Antibody recognition of a helical surface on TonB

A lone phenylalanine is the only aromatic residue at this site on the energy transducer TonB from Empedobacter. Around it, helices and a short stretch of loop present lysines, acidic groups and aliphatic side chains.

Target sequence: MKRLILISGIFLSQFLFAQKIYTKNQVDKEPTFSACNNRIDEQCFSKKLISELTKKLSDFLVTLPKGVYKSTINFTINEDGKFTNYKYSGNKKLGEESVNALKIIMLKQEKNKVKVIPANIKGKAVKMSYSLPVNIKIDA

Starting antibody Fv: VH: EVQLVESGGGLVQPGKSLKLSCEASGFTFSEYLMHWVRQAPGRGLESVAYINYDGSKIKYADAVKGRFTVSRDNAKNLLFLQMNILKSEDTAMYYCAREYGRPLYWGQGTMVTVSS VL: DIQMTQSPSSLPASLGDRVTINCQASQDTDYRINWYQQKPGKAPKLLIYYGIELADGVPSRFSGSGSGRDSSFTISSLESEDIGSYYCQQQDVLKITFGPGTKLEIK

The predicted pose of the binder on its target:
Amino acid sequence: MKRLILISGIFLSQFLFAQKIYTKNQVDKEPTFSACNNRIDEQCFSKKLISELTKKLSDFLVTLPKGVYKSTINFTINEDGKFTNYKYSGNKKLGEESVNALKIIMLKQEKNKVKVIPANIKGKAVKMSYSLPVNIKIDA
Amino acid sequence: EVQLVESGGGLVQPGKSLKLSCEASGFTFSEYLMHWVRQAPGRGLESVAYINYDGSKIKYADAVKGRFTVSRDNAKNLLFLQMNILKSEDTAMYYCAREYGRPLYWGQGTMVTVSS
Amino acid sequence: DIQMTQSPSSLPASLGDRVTINCQASQDTDYRINWYQQKPGKAPKLLIYYGIELADGVPSRFSGSGSGRDSSFTISSLESEDIGSYYCQQQDVLKITFGPGTKLEIK
Repeated sequence: MKRLILISGIFLSQFLFAQKIYTKNQVDKEPTFSACNNRIDEQCFSKKLISELTKKLSDFLVTLPKGVYKSTINFTINEDGKFTNYKYSGNKKLGEESVNALKIIMLKQEKNKVKVIPANIKGKAVKMSYSLPVNIKIDA
Repeated sequence: EVQLVESGGGLVQPGKSLKLSCEASGFTFSEYLMHWVRQAPGRGLESVAYINYDGSKIKYADAVKGRFTVSRDNAKNLLFLQMNILKSEDTAMYYCAREYGRPLYWGQGTMVTVSS
Repeated sequence: DIQMTQSPSSLPASLGDRVTINCQASQDTDYRINWYQQKPGKAPKLLIYYGIELADGVPSRFSGSGSGRDSSFTISSLESEDIGSYYCQQQDVLKITFGPGTKLEIK
């Protein structure tokens, strides 16, 4: 009887600790690329991510008629720096292409010296949610 | 269920014309890029034509430029391939294909045979 | 133009074998490689997209891998229903290119 109660308590504690996902306001350091390590510019991560995304989207953008296309991409940056739990809102095609492009960026990170350093709290890596707006205007 | 059904194939003499159709159902046709892909007997796959969502952007294989015309009718969910000045090397199974997140979803094909 | 090669062009294999088909592109594909199966007399069917993603309803014995200019497709344990031709495809929207195909035959 008493030993069964102890086992249940241990299992509950382990499950609770495994599922926390933080926001940027809850972490001590936000995620960044390893190549940004020597930069003071706190926009280095977002600028490089946008630059890589724009490269991957270029062929897709050629297909679009004139117009304004907006999507927001949401994902989790895990303790190992990998992106997971991709979701999008807004334009379906832009959202789908942007998610696929981000997946490709992550597949190439180790080979292109584009490694993601995860968010941390007091030096300990944590999961963090990230929101990326993607706004495209096609003039021709 | 997503469906693409090609029609209009057949036996035709060199120099003549033929128009292929592809009827789409089970998805919002106007939101997808469309392709024609052909396969000569015993040969591999060859892209023939591409058309974007509203027909404002079109590309052809070099072998068919000036002879083939791709078009679409989004109100009727139809893709067309007008084939003029047919040659024996145009003999192939012609597939309609929808581009979904870059991979292609294929119809069953319609056979075109160009022979004297 | 992007050029694609596949090896081998013909692949005789026994049931239960692990088989691998290789695809090489003249330029970096950026993991935008799709794999299609074409059974005799049928239209091509998508198996793998973006180099590694398994299409819906495709058995888990199929997998893809590779990066840059080199991609591979693997069947972990060959079954009789796997007879057919296999094509890799590099998909640039303006320049769709297929590999020449690999004919997989059960001995």

Nothing here rests on a binding experiment, and every structure and outcome is computed. Numbering is sequential along each chain. Binder residues are labelled VH or VL, and unlabelled residues belong to the target. Each candidate is made from the incumbent, the best design so far, and compared with it.

1. A mutation is made in CDR-H2: VH N52F. The predicted outcome for binding is a decline. VH Asn52 hydrogen-bonds to the backbone of Thr63, which a phenyl ring cannot do. The starting interface may depend on that bond, but the candidate yields no reliable complex to examine.

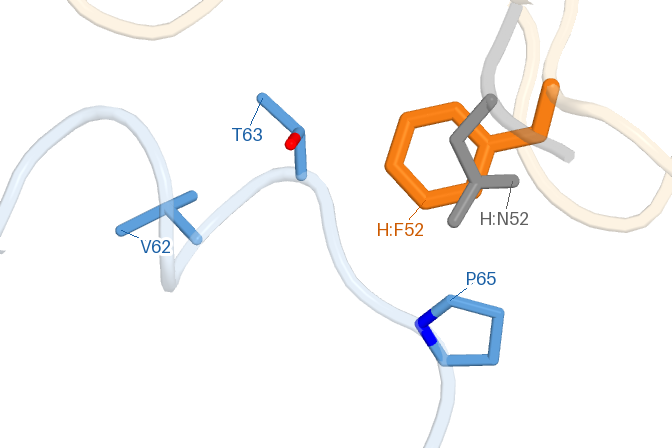
VH N52F beside target Val62, Thr63 and Pro65, with the old side chain gray, the new one orange and target residues blue. Each close-up shows one of several predicted models, with close polar atoms joined by dashes; the text follows the consensus of the predictions, so the two can differ.

2. For the VH S56I+K57M candidate, modelled binding deteriorates. In CDR-H2, VH Ser56 only grazes Pro65, while VH Lys57 hydrogen-bonds to the backbone of Val62 and Leu64 and rests against Val62 and Thr63. Methionine's lack of a donor group is a plausible cause, but the candidate's placement is uncertain and neither mutation is tested alone.

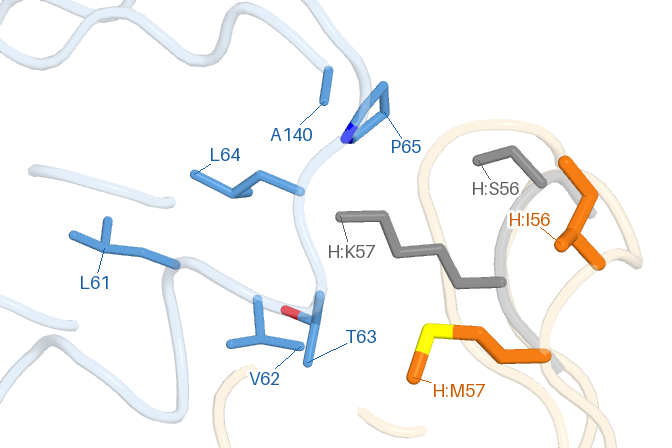
VH S56I+K57M near target Val62, Thr63, Leu64 and Pro65.

3. The VH N52S candidate loses predicted affinity and finds no dependable binding geometry. Serine is polar but may be too short to reach the Thr63 backbone. With both a large and a small replacement faring worse, the starting interface appears to need the asparagine amide.

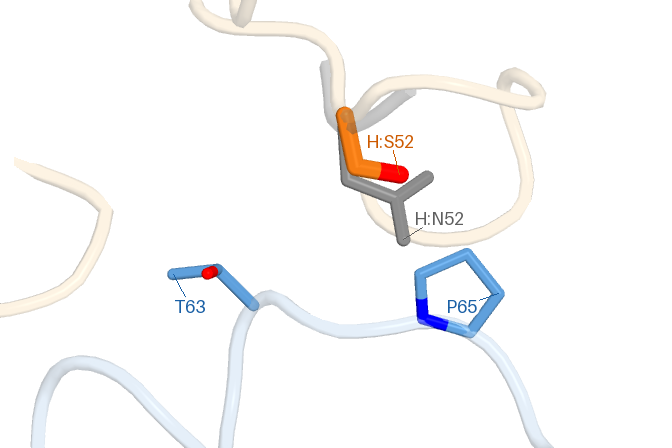
VH N52S with target Thr63 and Pro65.

4. It is VH R102F that is assessed here, and its computed binding is weaker than the incumbent's. The mutation removes a salt bridge from CDR-H3 to Glu97. In these surroundings the ring presumably offers too little in exchange, although its position cannot be established.

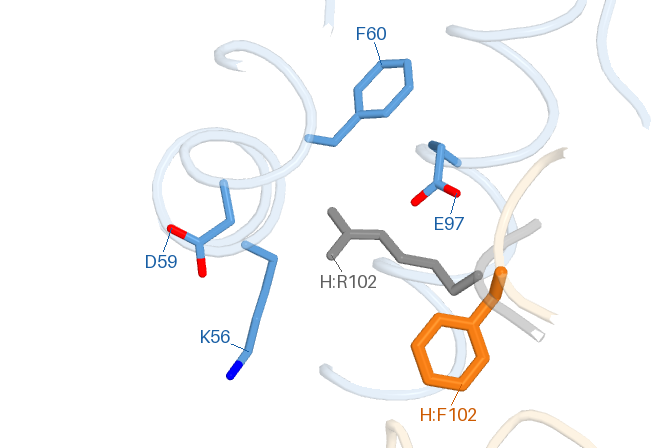
VH R102F among target Lys56, Asp59, Phe60 and Glu97.

5. A mutation is made in CDR-L1: VL Y31N. Predicted binding shows essentially no change. VL Tyr31 lies against Ile104, Leu107 and Lys108, whereas asparagine merely brushes Lys108. New contacts elsewhere may compensate: VH Lys57 hydrogen-bonds to the Ala140 backbone, and VL Leu94 meets Thr63. The incumbent stays.

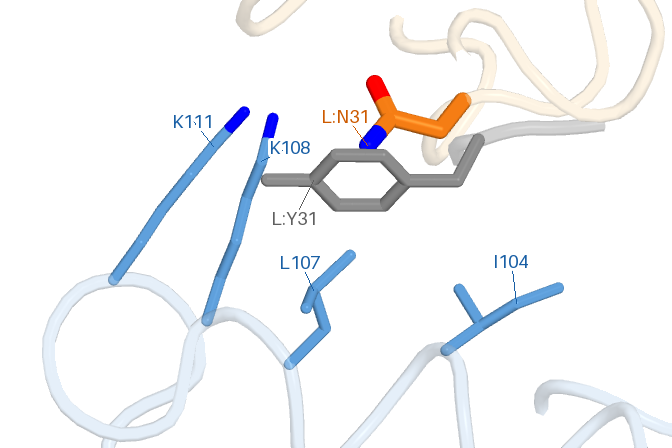
VL Y31N facing target Ile104, Leu107, Lys108 and Lys111.

6. For the VL Y31D candidate, binding is expected to persist about unchanged. The aspartate touches Ile104 and forms salt bridges with Lys56 and Lys108. The backbones of VL Asp30 and VL Gly66 gain hydrogen bonds to those lysines, but VL Asp30 loses its own bridge to Lys108. Charge pairing seems to trade evenly for aromatic packing, and the tyrosine is retained.

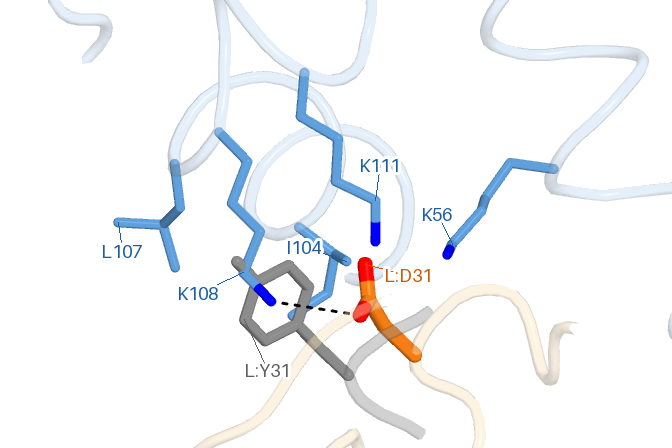
VL Y31D with target Lys56, Ile104, Leu107, Lys108 and Lys111.

7. The VH Y53N + VL Y31E candidate loses computed affinity, and its complex cannot be modelled with confidence. It gives up the VH ring against Leu64 and Pro65 and the VL ring against the Ile104 helix. Since VL position 31 tolerates asparagine and aspartate, suspicion falls on the VH mutation, though the effects are not separated. The starting design remains the incumbent.

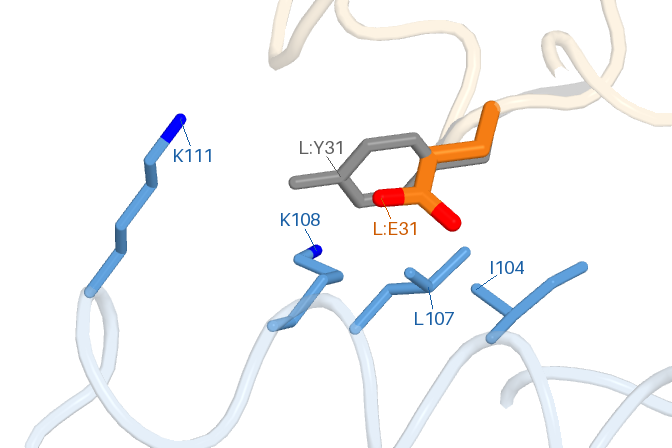
VL Y31E, laid onto the earlier design's pose, with target Ile104, Leu107, Lys108 and Lys111.

8. It is VL E53F, in CDR-L2, that is assessed here, and its predicted binding is stronger than the incumbent's. The glutamate scarcely reaches Lys103, while the ring lies across Asn100, Lys103 and Ile104, probably burying nonpolar surface on that helix. VL Tyr31 gains a hydrogen bond to Lys111 and the VL Asp30 backbone one to Lys56, although VL Arg32 now nears the like charge of Lys56. Meanwhile VH Asn52 loses its bond to Thr63, VH Lys57 its bond to Leu64, and VH Arg102 its bridge to Glu97. This candidate becomes the incumbent.

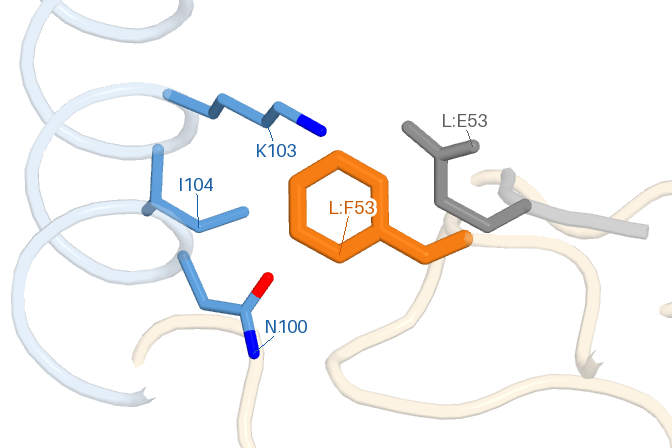
VL E53F with target Asn100, Lys103 and Ile104.

9. A mutation is made again in CDR-H2: VH N52F. The predicted outcome is an improvement, and it is carried forward. In this incumbent the asparagine has no stable partner, whereas the ring settles against Val62. VL Tyr50 also exchanges a hydrogen bond to Glu97 for contact with Lys56. The contrast with candidate 1 suggests that phenylalanine pays once there is no backbone hydrogen bond to sacrifice.

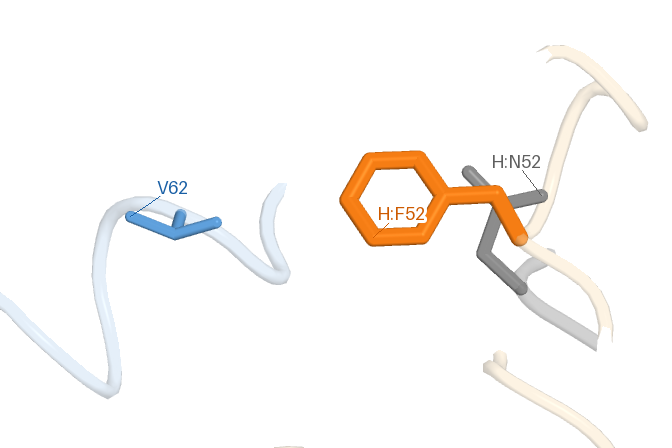
VH N52F with target Val62.

10. For the VH Y53H candidate, modelled binding stays about level. The tyrosine covers Thr63, Leu64 and Pro65 and hydrogen-bonds to the Leu64 backbone, while the smaller histidine keeps only Pro65. The contacts do not explain why this costs so little. The incumbent stands.

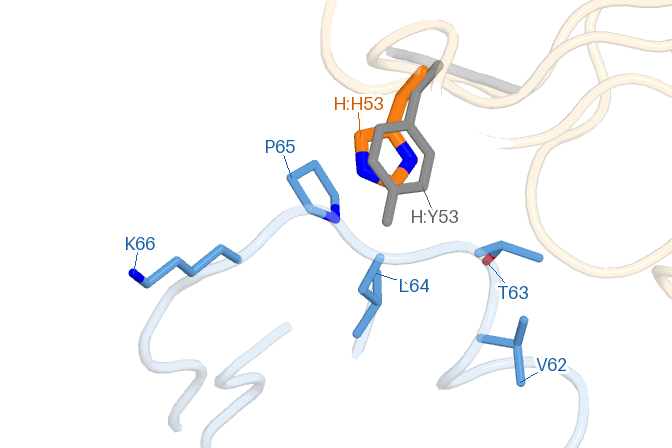
VH Y53H along target Val62, Thr63, Leu64, Pro65 and Lys66.

11. The VH E31G candidate keeps its predicted affinity. This CDR-H1 position gives up side-chain contact with Pro65 and hydrogen-bonds through its backbone to Lys93, while VH Tyr100 gains a hydrogen bond to Glu96. The exchange appears balanced, and the mutation is not adopted.

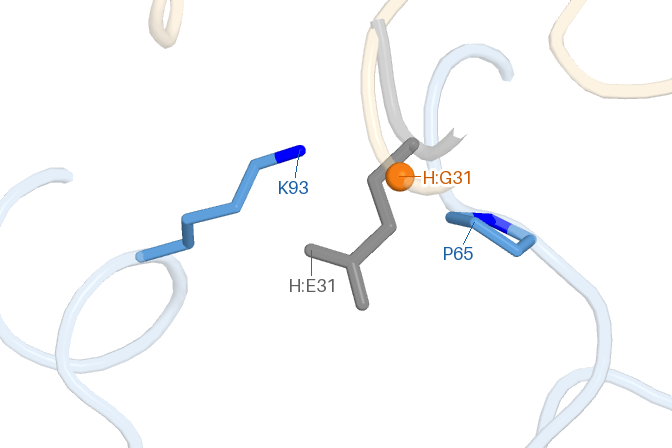
VH E31G with target Pro65 and Lys93.

12. It is VH G101L+R102F that is assessed here, and its computed binding is stronger than the incumbent's. Both old CDR-H3 residues make only glancing contact. Now VH Leu101 lies against Phe60, Lys93, Glu96 and Glu97, and VH Phe102 against Asp59, Phe60 and Thr63. VH Phe52 shifts from Val62 to Thr63, and hydrogen bonds join VH Tyr53 to the Thr63 backbone and VH Tyr100 to Glu96. Burial of Phe60 is the likely benefit, and unlike in candidate 4, the arginine has no salt bridge to lose. Neither mutation can be credited alone, and both are kept.

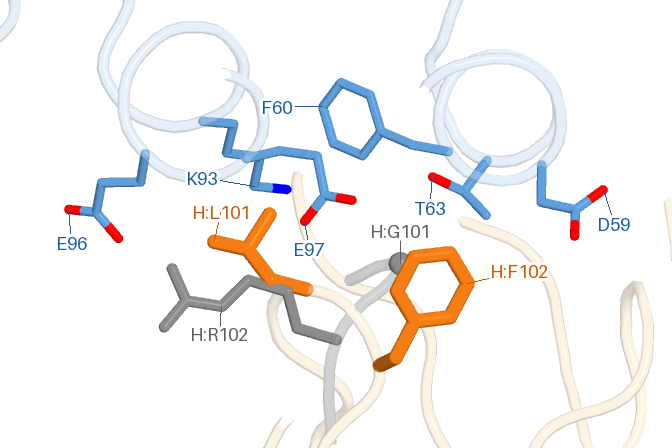
VH G101L+R102F with target Asp59, Phe60, Thr63, Lys93, Glu96 and Glu97.

13. A mutation is made in CDR-H3: VH P103R. The predicted outcome is an improvement. Proline makes no lasting contact with the target, whereas arginine reaches Glu96 to form a salt bridge. VL Tyr50 gains contact with Ala101 and loses a hydrogen bond to Glu97. Charge pairing beside the nonpolar cluster probably accounts for the gain, though removing proline may also relax the loop. This candidate becomes the incumbent.

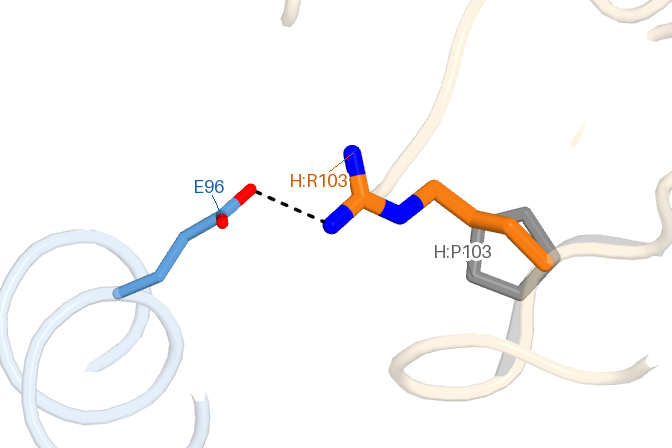
VH P103R with target Glu96.

14. For the VH L101F candidate, modelled binding deteriorates. The ring keeps Phe60, Lys93 and Glu97 but exchanges Glu96 for Leu64. VH Phe52 and VH Tyr53 both lose Thr63, the tyrosine moving its hydrogen bond to the Leu64 backbone. The bulkier residue may displace CDR-H2, at a cost that new salt bridges from VH Arg103 to Glu97 and VL Arg32 to Asp59 do not repay. Leucine stays.

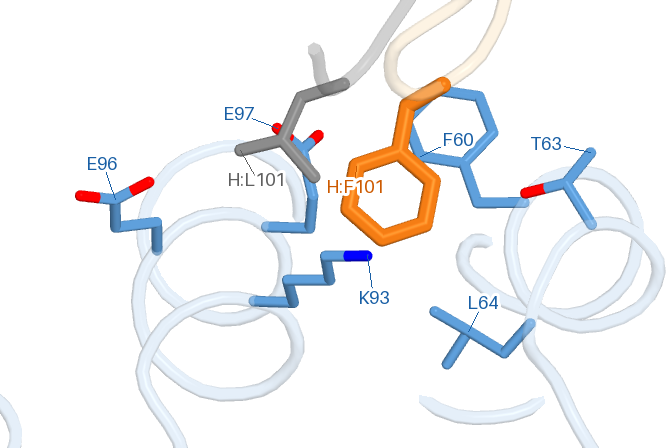
VH L101F with target Phe60, Thr63, Leu64, Lys93, Glu96 and Glu97.

15. The VH K57R candidate keeps about the same computed affinity. The lysine by now only skims Val62, while arginine hydrogen-bonds to its backbone. That bond may merely replace one to water, and the mutation is not retained.

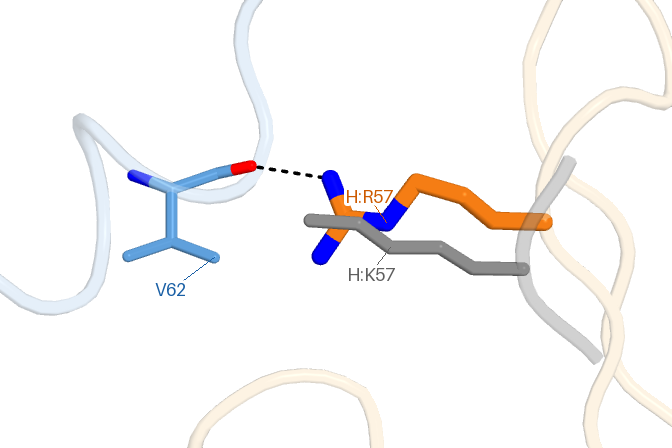
VH K57R with target Val62.

The best design overall is candidate 13, carrying VH N52F+G101L+R102F+P103R and VL E53F. It is predicted to bind far better than the starting Fv, and its interface is modelled with confidence.

Final sequence: VH: EVQLVESGGGLVQPGKSLKLSCEASGFTFSEYLMHWVRQAPGRGLESVAYIFYDGSKIKYADAVKGRFTVSRDNAKNLLFLQMNILKSEDTAMYYCAREYLFRLYWGQGTMVTVSS VL: DIQMTQSPSSLPASLGDRVTINCQASQDTDYRINWYQQKPGKAPKLLIYYGIFLADGVPSRFSGSGSGRDSSFTISSLESEDIGSYYCQQQDVLKITFGPGTKLEIK

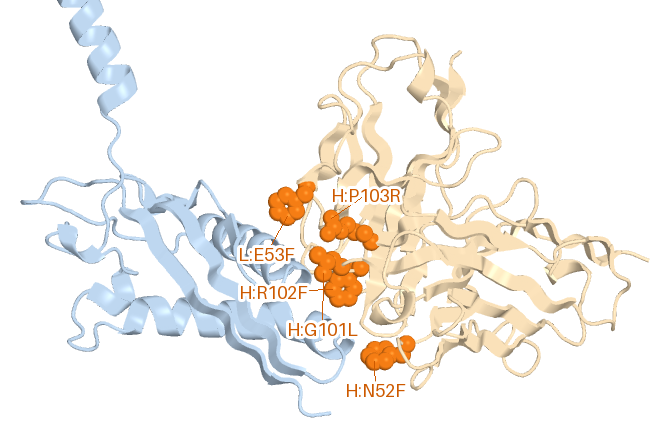
The whole final complex, with the target pale blue, the binder pale orange and side chains that differ from the start as orange spheres.

The predictions favor nonpolar cover on the target's helices, with complementary charges alongside. VH Leu101 and VH Phe102 meet Phe60, while aromatic VH Phe52 and VH Tyr53 cover Thr63 and the adjoining loop. VL Tyr50 and VL Phe53 supply rings for Asn100 and Ile104. The charged partners include VH Arg103 for Glu96, VL Arg32 for Glu97, and VL Asp30 for Lys56 and Lys108. VH position 31 and VL position 31 tolerate smaller side chains without benefit.

The predictions disfavor enlarging VH Leu101 to phenylalanine, and replacing the polar side chains at VH positions 52 and 102, and perhaps 57, while they still hold the target's backbone or Glu97. Rings at VH positions 52 and 102 appear in improved designs only after those polar contacts have lapsed, so each mutation is best judged against the interface as it currently stands.